The target was a winged helix DNA-binding domain-containing protein.

Target sequence: MINISNLNKEFESRVRLGIMSVLMVNEWVDFTEMKNLLEITDGNLASHSTALEKSDYIEVKKEFVGKKPRTSYRATASGKKAFDEHLTALEKLLGR

Starting nanobody (VHH), numbered sequentially along the chain: EVQLVESGGGLVKPGGSLRLSCAASGFTFSSHRLHWFRQAPGKEREFVSAISVGGSTTAADSVKGRFTISRDNAKNSLYLQMNSLRAEDTAVYYCVTLFIETRLFTYYWGQGTLVTVSS

Here is the predicted structure of the unmutated complex.
Amino acid sequence: MINISNLNKEFESRVRLGIMSVLMVNEWVDFTEMKNLLEITDGNLASHSTALEKSDYIEVKKEFVGKKPRTSYRATASGKKAFDEHLTALEKLLGR
Amino acid sequence: EVQLVESGGGLVKPGGSLRLSCAASGFTFSSHRLHWFRQAPGKEREFVSAISVGGSTTAADSVKGRFTISRDNAKNSLYLQMNSLRAEDTAVYYCVTLFIETRLFTYYWGQGTLVTVSS
């Protein structure tokens, strides 16, 4: 019997899984870099990052570099823990 | 080139202990989630234990309380302390690291070390 109750619904989204994957191996990643790495649209990144921020899985930093606005993302401790738990649940399914 | 080299396997009696080691090279060890998997004769590969980048650990229910995973980032080494060994623990044990990319999860596997638990 496959136990899927341990899978995190936030990470069932391909885009949100991708955002977390990038942030697990990088500290701060700005909007343009994230968009290019995931090959997604501005709106798609904005909506999914908002969902992750609402869940407290990422931190969003909005600042100015000179006169230009810059949005950057970082995984929170809560987000890293949740992602690790999701990976463990998947790994336990693989090899049953 | 990613390399994972397990050692410490052998023959041990039920109730005994072994400590497995995995020497890692070819990547930034401290930045990767690490795992032990095992494969018993005639069975599929099975998750044993994992340790996160931050040091948090998990284990399969079948080994919880008996096996302890640990890492030493200064030595690029992963360990599995196996206590209260049972015949059912007989398997080839694999050191495994996960590489996360935006569109690809890649698991790199070592060659494995044989643990035989037998009277």

All structures and outcomes described here were predicted computationally, and none was tested in the laboratory.

The first candidate carried T102I in the binder's CDR3 and scored level with the starting design. Threonine had rested against target L37 and L38 and formed a hydrogen bond to the backbone of L37. Isoleucine, which has no hydroxyl, kept only the contact with L38. Elsewhere, binder R33 gained packing against target E91, while binder F105 drew away from target S21 and F83. The hydrogen bond appeared dispensable, but the extra hydrophobic surface brought no net gain. The starting design remained the template, the design on which further substitutions were made.

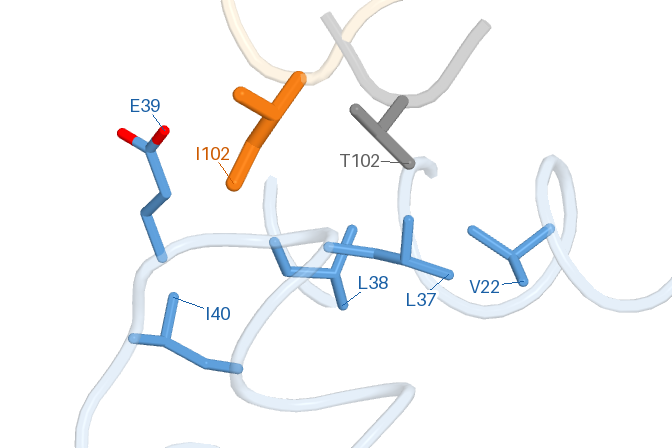
T102I near target V22, L37, L38, E39 and I40, with the old side chain in gray, the new one in orange and target residues in blue. Dashes in these pictures mark polar contacts in a single prediction; the text counts only contacts that most of the models share.

With G54I in CDR2, the modelled interface improved. Glycine had made no lasting contact with the target, whereas isoleucine lay against target K80, whose long aliphatic stem can support a hydrophobic neighbour. Other contacts appeared with it: binder S52 formed a hydrogen bond to target D84, binder R33 packed against target E91, and framework residue F37 met target L94. Binder T102 lost touch with target L37, as did binder F105 with target S21 and F83. The benefit may have come from both the new side chain and the accompanying adjustment in fit. This candidate became the template.

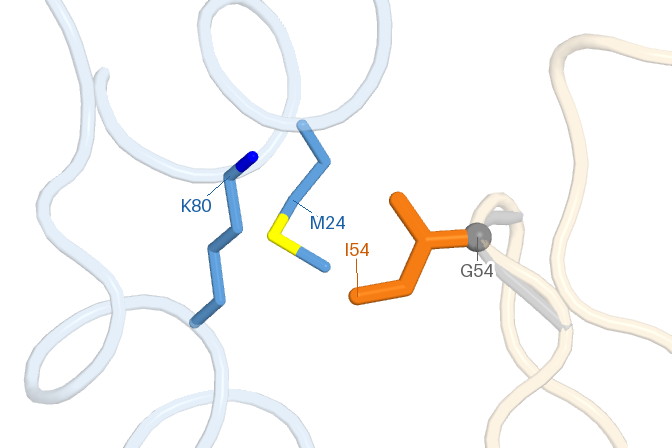
G54I beside target M24 and K80, with the earlier binder superimposed on the new pose.

T102I was tried again on the new template and left predicted binding essentially unchanged. Here threonine touched only target L38, and isoleucine kept that contact while also reaching target V15. With the same outcome in both backgrounds, the position seemed indifferent to whether its branched side chain was polar or hydrophobic. T102 was retained.

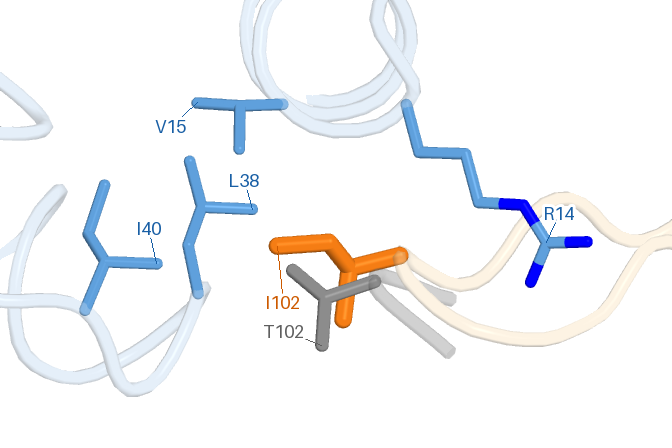
T102I with target R14, V15, L38 and I40.

The CDR2 substitution S56N also scored on a par with the template. Serine had only grazed target D84, and the longer asparagine formed a hydrogen bond to it, while framework residue F47 lost its contact with target T88. A new hydrogen bond often does little more than replace one to water, which may be why this one brought no advantage. The substitution was not kept.

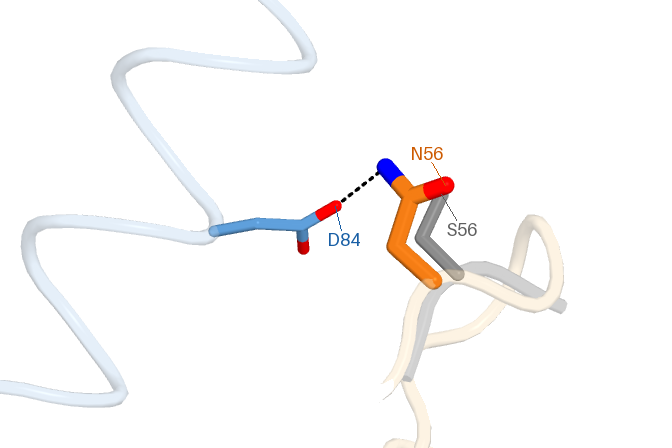
S56N and target D84.

The candidate with S52R, in the same loop, was predicted to bind far more weakly. The small serine had been hydrogen-bonded to target D84. Arginine might in principle pair with that acidic residue, but the binder could no longer be placed reliably on the target, so its new contacts could not be interpreted. A plausible reading was that the site had room for a short polar group and none for a long, charged one. S52 stayed.

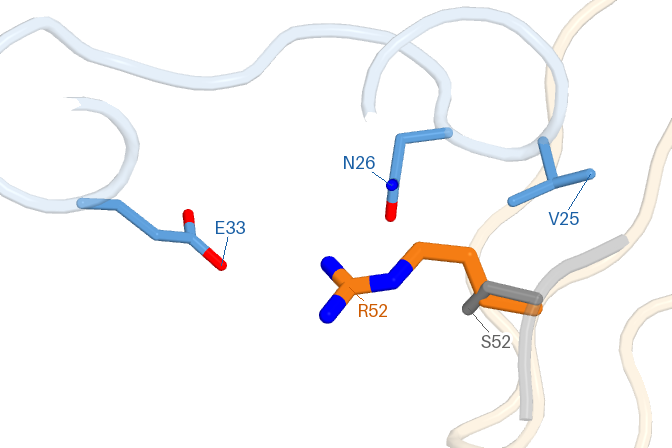
S52R with target V25, N26 and E33, the earlier binder overlaid on the new pose.

R103S in CDR3 made no appreciable difference to the modelled interface. Arginine had formed a salt bridge with target E39; with serine, that bridge disappeared and the residue's backbone formed a hydrogen bond to target R14. Either the charge pair contributed little or the backbone interaction made up for it. The template kept R103.

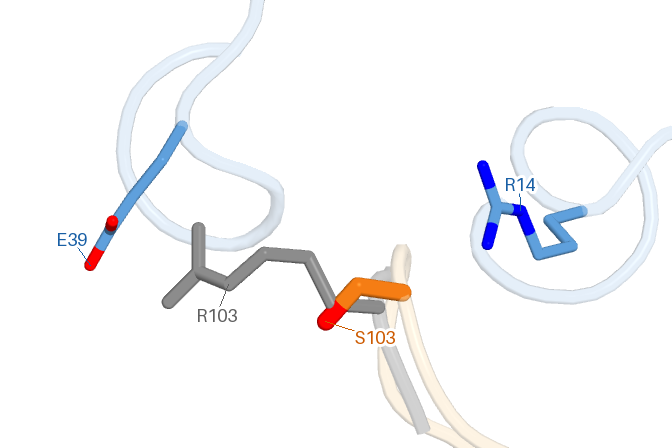
R103S alongside target R14 and E39.

A candidate combining S52K and V53S in CDR2 with R103V in CDR3 scored far below the template. The original residues had supplied, respectively, the hydrogen bond to target D84, packing against target V25 and the salt bridge to target E39. No dependable binding arrangement emerged after the change. A long, positive side chain at position 52 echoed S52R and was a reasonable suspect, but its effect could not be separated from those of the other substitutions. None was carried forward.

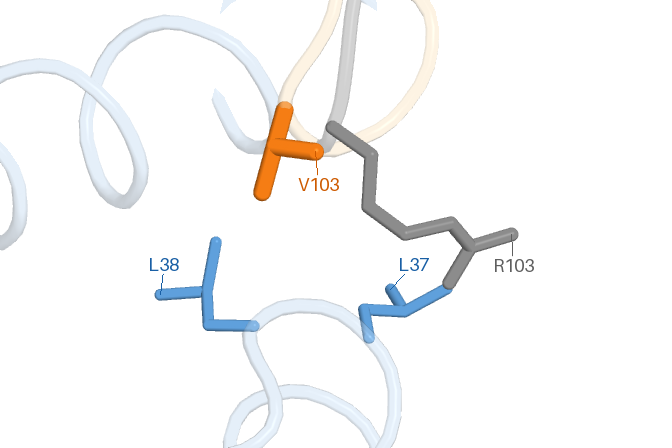
R103V near target L37 and L38, with the earlier binder aligned to the new pose.

S31N in CDR1 was expected to give a stronger binder. Both serine and asparagine lay against target V25, and no contact was gained or lost elsewhere. The larger amide may have fitted that surface better or influenced the shape of the loop, but the contacts themselves did not account for the gain. N31 entered the template.

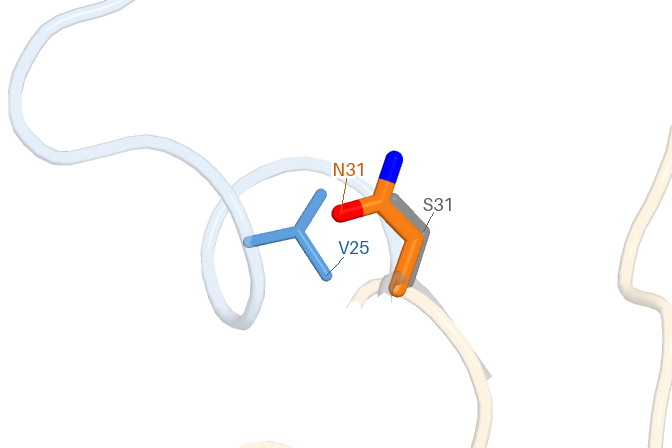
S31N next to target V25.

The modelled interface deteriorated with A50L in CDR2. Alanine had lightly brushed target E91, and leucine managed only glancing contact with target T88 and E91. Meanwhile, framework packing was lost between binder F47 and target E91 and K92, and between binder F37 and target L94, although binder I54 gained contact with target D84. The added bulk probably held the framework away from this target helix without supplying useful packing of its own. A50 was retained.

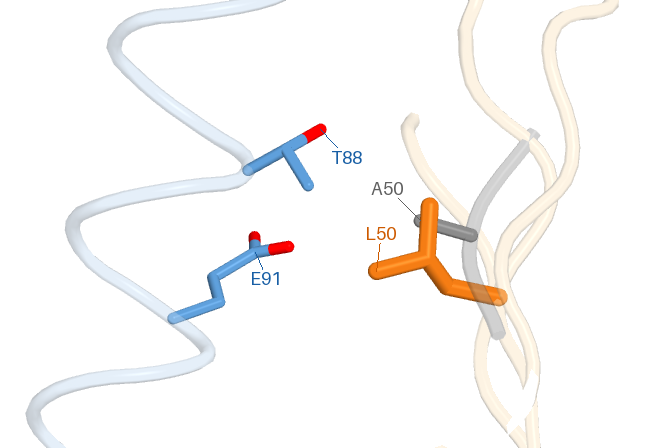
A50L with target T88 and E91.

Together, the CDR3 substitutions L104G, F105T and Y107F were predicted to weaken binding. Position 104 only skirted target R14, before and after. Binder F105 had packed against target L17 and L87, whereas threonine scarcely reached L17. Phenylalanine at 107 preserved the ring's contacts with target E91 and L94 but lacked the hydroxyl that had bonded to E91. Elsewhere, binder F37 shifted from target L94 to G95, binder E46 formed a backbone hydrogen bond with that glycine, and binder I100 reached target L17. Reduced hydrophobic coverage at 105 and the missing hydrogen bond at 107 were both plausible causes, though neither was isolated. The template was unchanged.

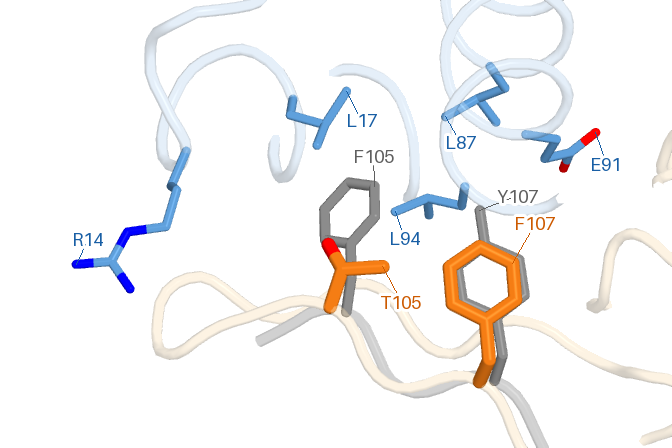
Y107F and F105T among target R14, L17, L87, E91 and L94.

With R33T in CDR1, the candidate was expected to be a far weaker binder. Arginine had formed salt bridges with target D84 and E91, made a hydrogen bond to target T88, and lain against target L87 and E91. It thus engaged successive turns of one helix, which a short, uncharged threonine could hardly do. Without it, the position of the binder became uncertain, suggesting that R33 was a principal anchor. The arginine stayed.

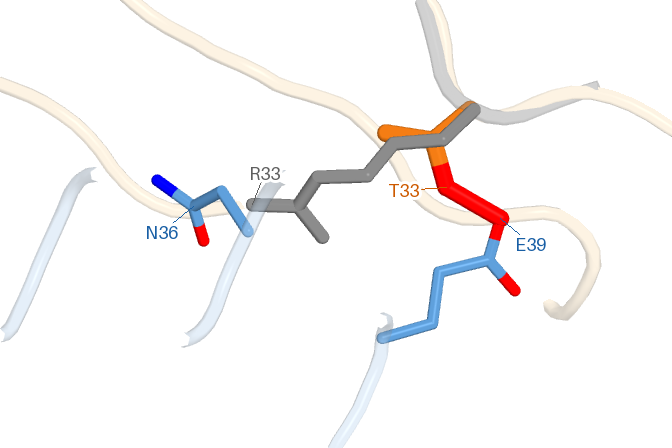
R33T with target N36 and E39, the earlier binder superimposed on the new pose.

E101S in CDR3 scored above the template. Neither glutamate nor serine held a steady contact with the target, but their neighbours changed: binder I100 gained packing against target L17, and binder R103 exchanged a backbone hydrogen bond to target R14 for a salt bridge with target E39. The effect therefore seemed indirect, perhaps because a smaller, neutral residue let the loop settle differently. S101 was carried forward.

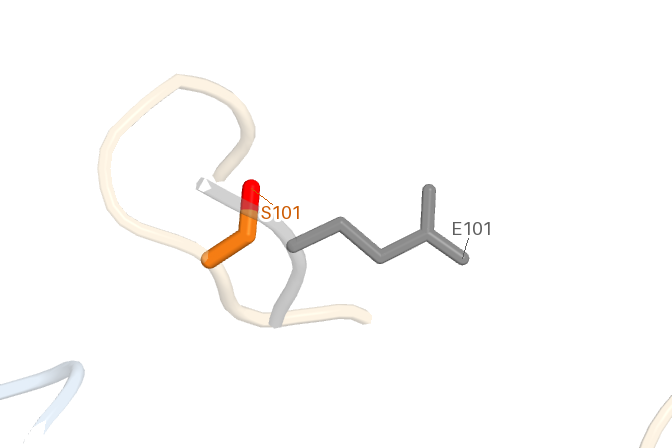
E101S, with no target residue near enough to be drawn.

The candidate bearing L34T in CDR1 with L104G and F105M in CDR3 was predicted to bind more tightly. Position 34 had no persistent target contact in either form, and position 104 remained at the fringe of target R14. Methionine at 105 covered the same target leucines as phenylalanine had in this template: L17, L87 and L90. Binder R103 returned to its backbone hydrogen bond with target R14 and gave up the bridge to target E39.

A flexible hydrophobic chain may have suited the leucine patch, and glycine may have eased the loop, but the contacts singled out no substitution as the cause. L104G had now appeared in both a favorable and an unfavorable combination, a reminder that a group's outcome does not establish the effect of each member. All three substitutions joined the template.

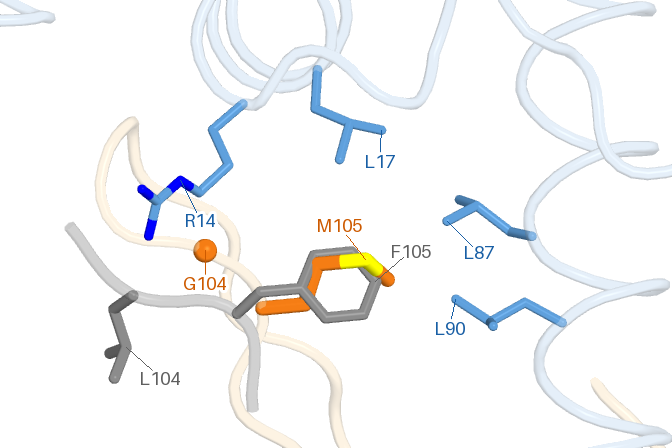
F105M and L104G with target R14, L17, L87 and L90.

Predicted binding held steady with S101T in CDR3. Serine and threonine each made only marginal contact with target R14, and binder M105 lost its packing against target L87 without an evident penalty. The position appeared to accept either small hydroxyl-bearing residue, and the template kept serine.

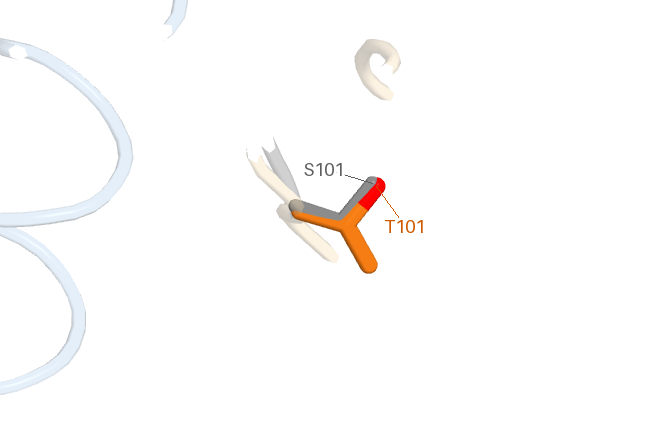
S101T, with no target residue within drawing distance.

Combining V53L and A59Q in CDR2 with G104E in CDR3 made the modelled interface deteriorate. Leucine at 53 kept valine's contact with target V25 and extended to target M24, but neighbouring binder I54 lost its own contact with M24. Positions 59 and 104 still only grazed target K92 and R14, respectively, so the new glutamate gained no salt bridge. Binder M105 also lost contact with target L87. The larger leucine may merely have displaced its neighbour, although any of the substitutions could have caused the decline. All were set aside.

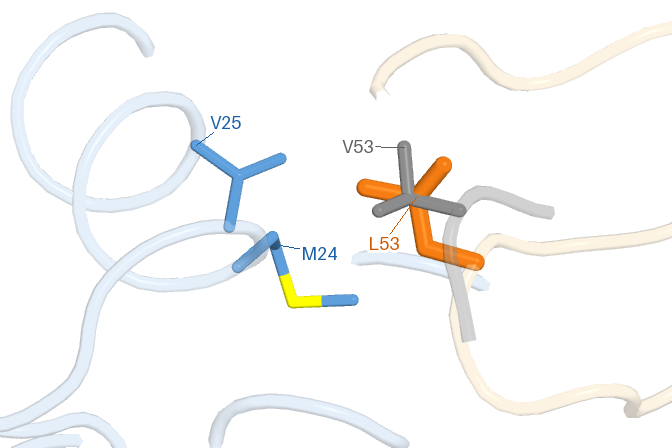
V53L beside target M24 and V25.

I54V in CDR2 scored about the same as the template. Isoleucine had touched both target M24 and K80, while the shorter valine retained only M24. Read alongside G54I, this suggested that having a branched hydrophobic side chain here mattered more than reaching K80 in particular. I54 was retained.

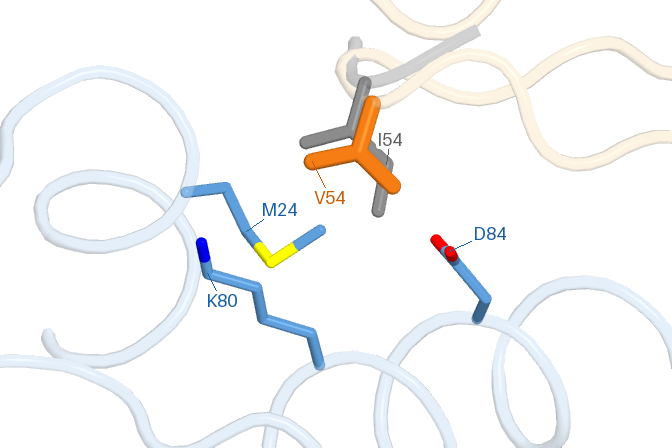
I54V with target M24, K80 and D84.

The best design overall carried S31N, L34T, G54I, E101S, L104G and F105M. It scored far above the starting nanobody, and its interface was predicted with confidence.

Final sequence: EVQLVESGGGLVKPGGSLRLSCAASGFTFSNHRTHWFRQAPGKEREFVSAISVIGSTTAADSVKGRFTISRDNAKNSLYLQMNSLRAEDTAVYYCVTLFISTRGMTYYWGQGTLVTVSS

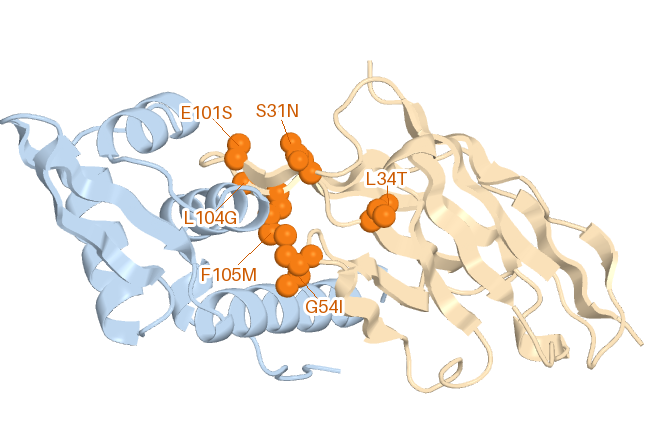
The whole final complex, with the target in pale blue, the binder in pale orange and side chains that differ from the start as orange spheres.

The predictions favored a binder that gripped the polar face of the target helix bearing D84, T88 and E91. Arginine at binder position 33 spanned that face, supported by a small serine at 52 bonded to D84 and by binder H35 and Y107 bonded to E91. H35 was never varied and Y107 was changed only in combination, so the case for them rested mainly on their contacts. A small residue at binder position 50 appeared to let framework F47 stay against target E91 and K92.

Around this polar network, the models favored hydrophobic coverage. Binder L98, I100 and M105 covered the patch formed by target L17, F83, L87 and L90, with methionine and phenylalanine each able to reach the leucines from position 105. Near target M24 and V25, the preferred arrangement had asparagine at binder position 31, valine at 53, and isoleucine or valine at 54. Binder position 101 did better with a small neutral residue than with glutamate, while 102 and 103 tolerated the individual substitutions tried.

The predictions argued most strongly against shortening binder R33 to threonine or placing a long, positive side chain at 52, and plainly against leucine at 50. With less certainty, because the substitutions came in groups, they also argued against pairing a small polar residue at 105 with loss of the hydroxyl at 107, and against enlarging positions 53, 59 and 104 together.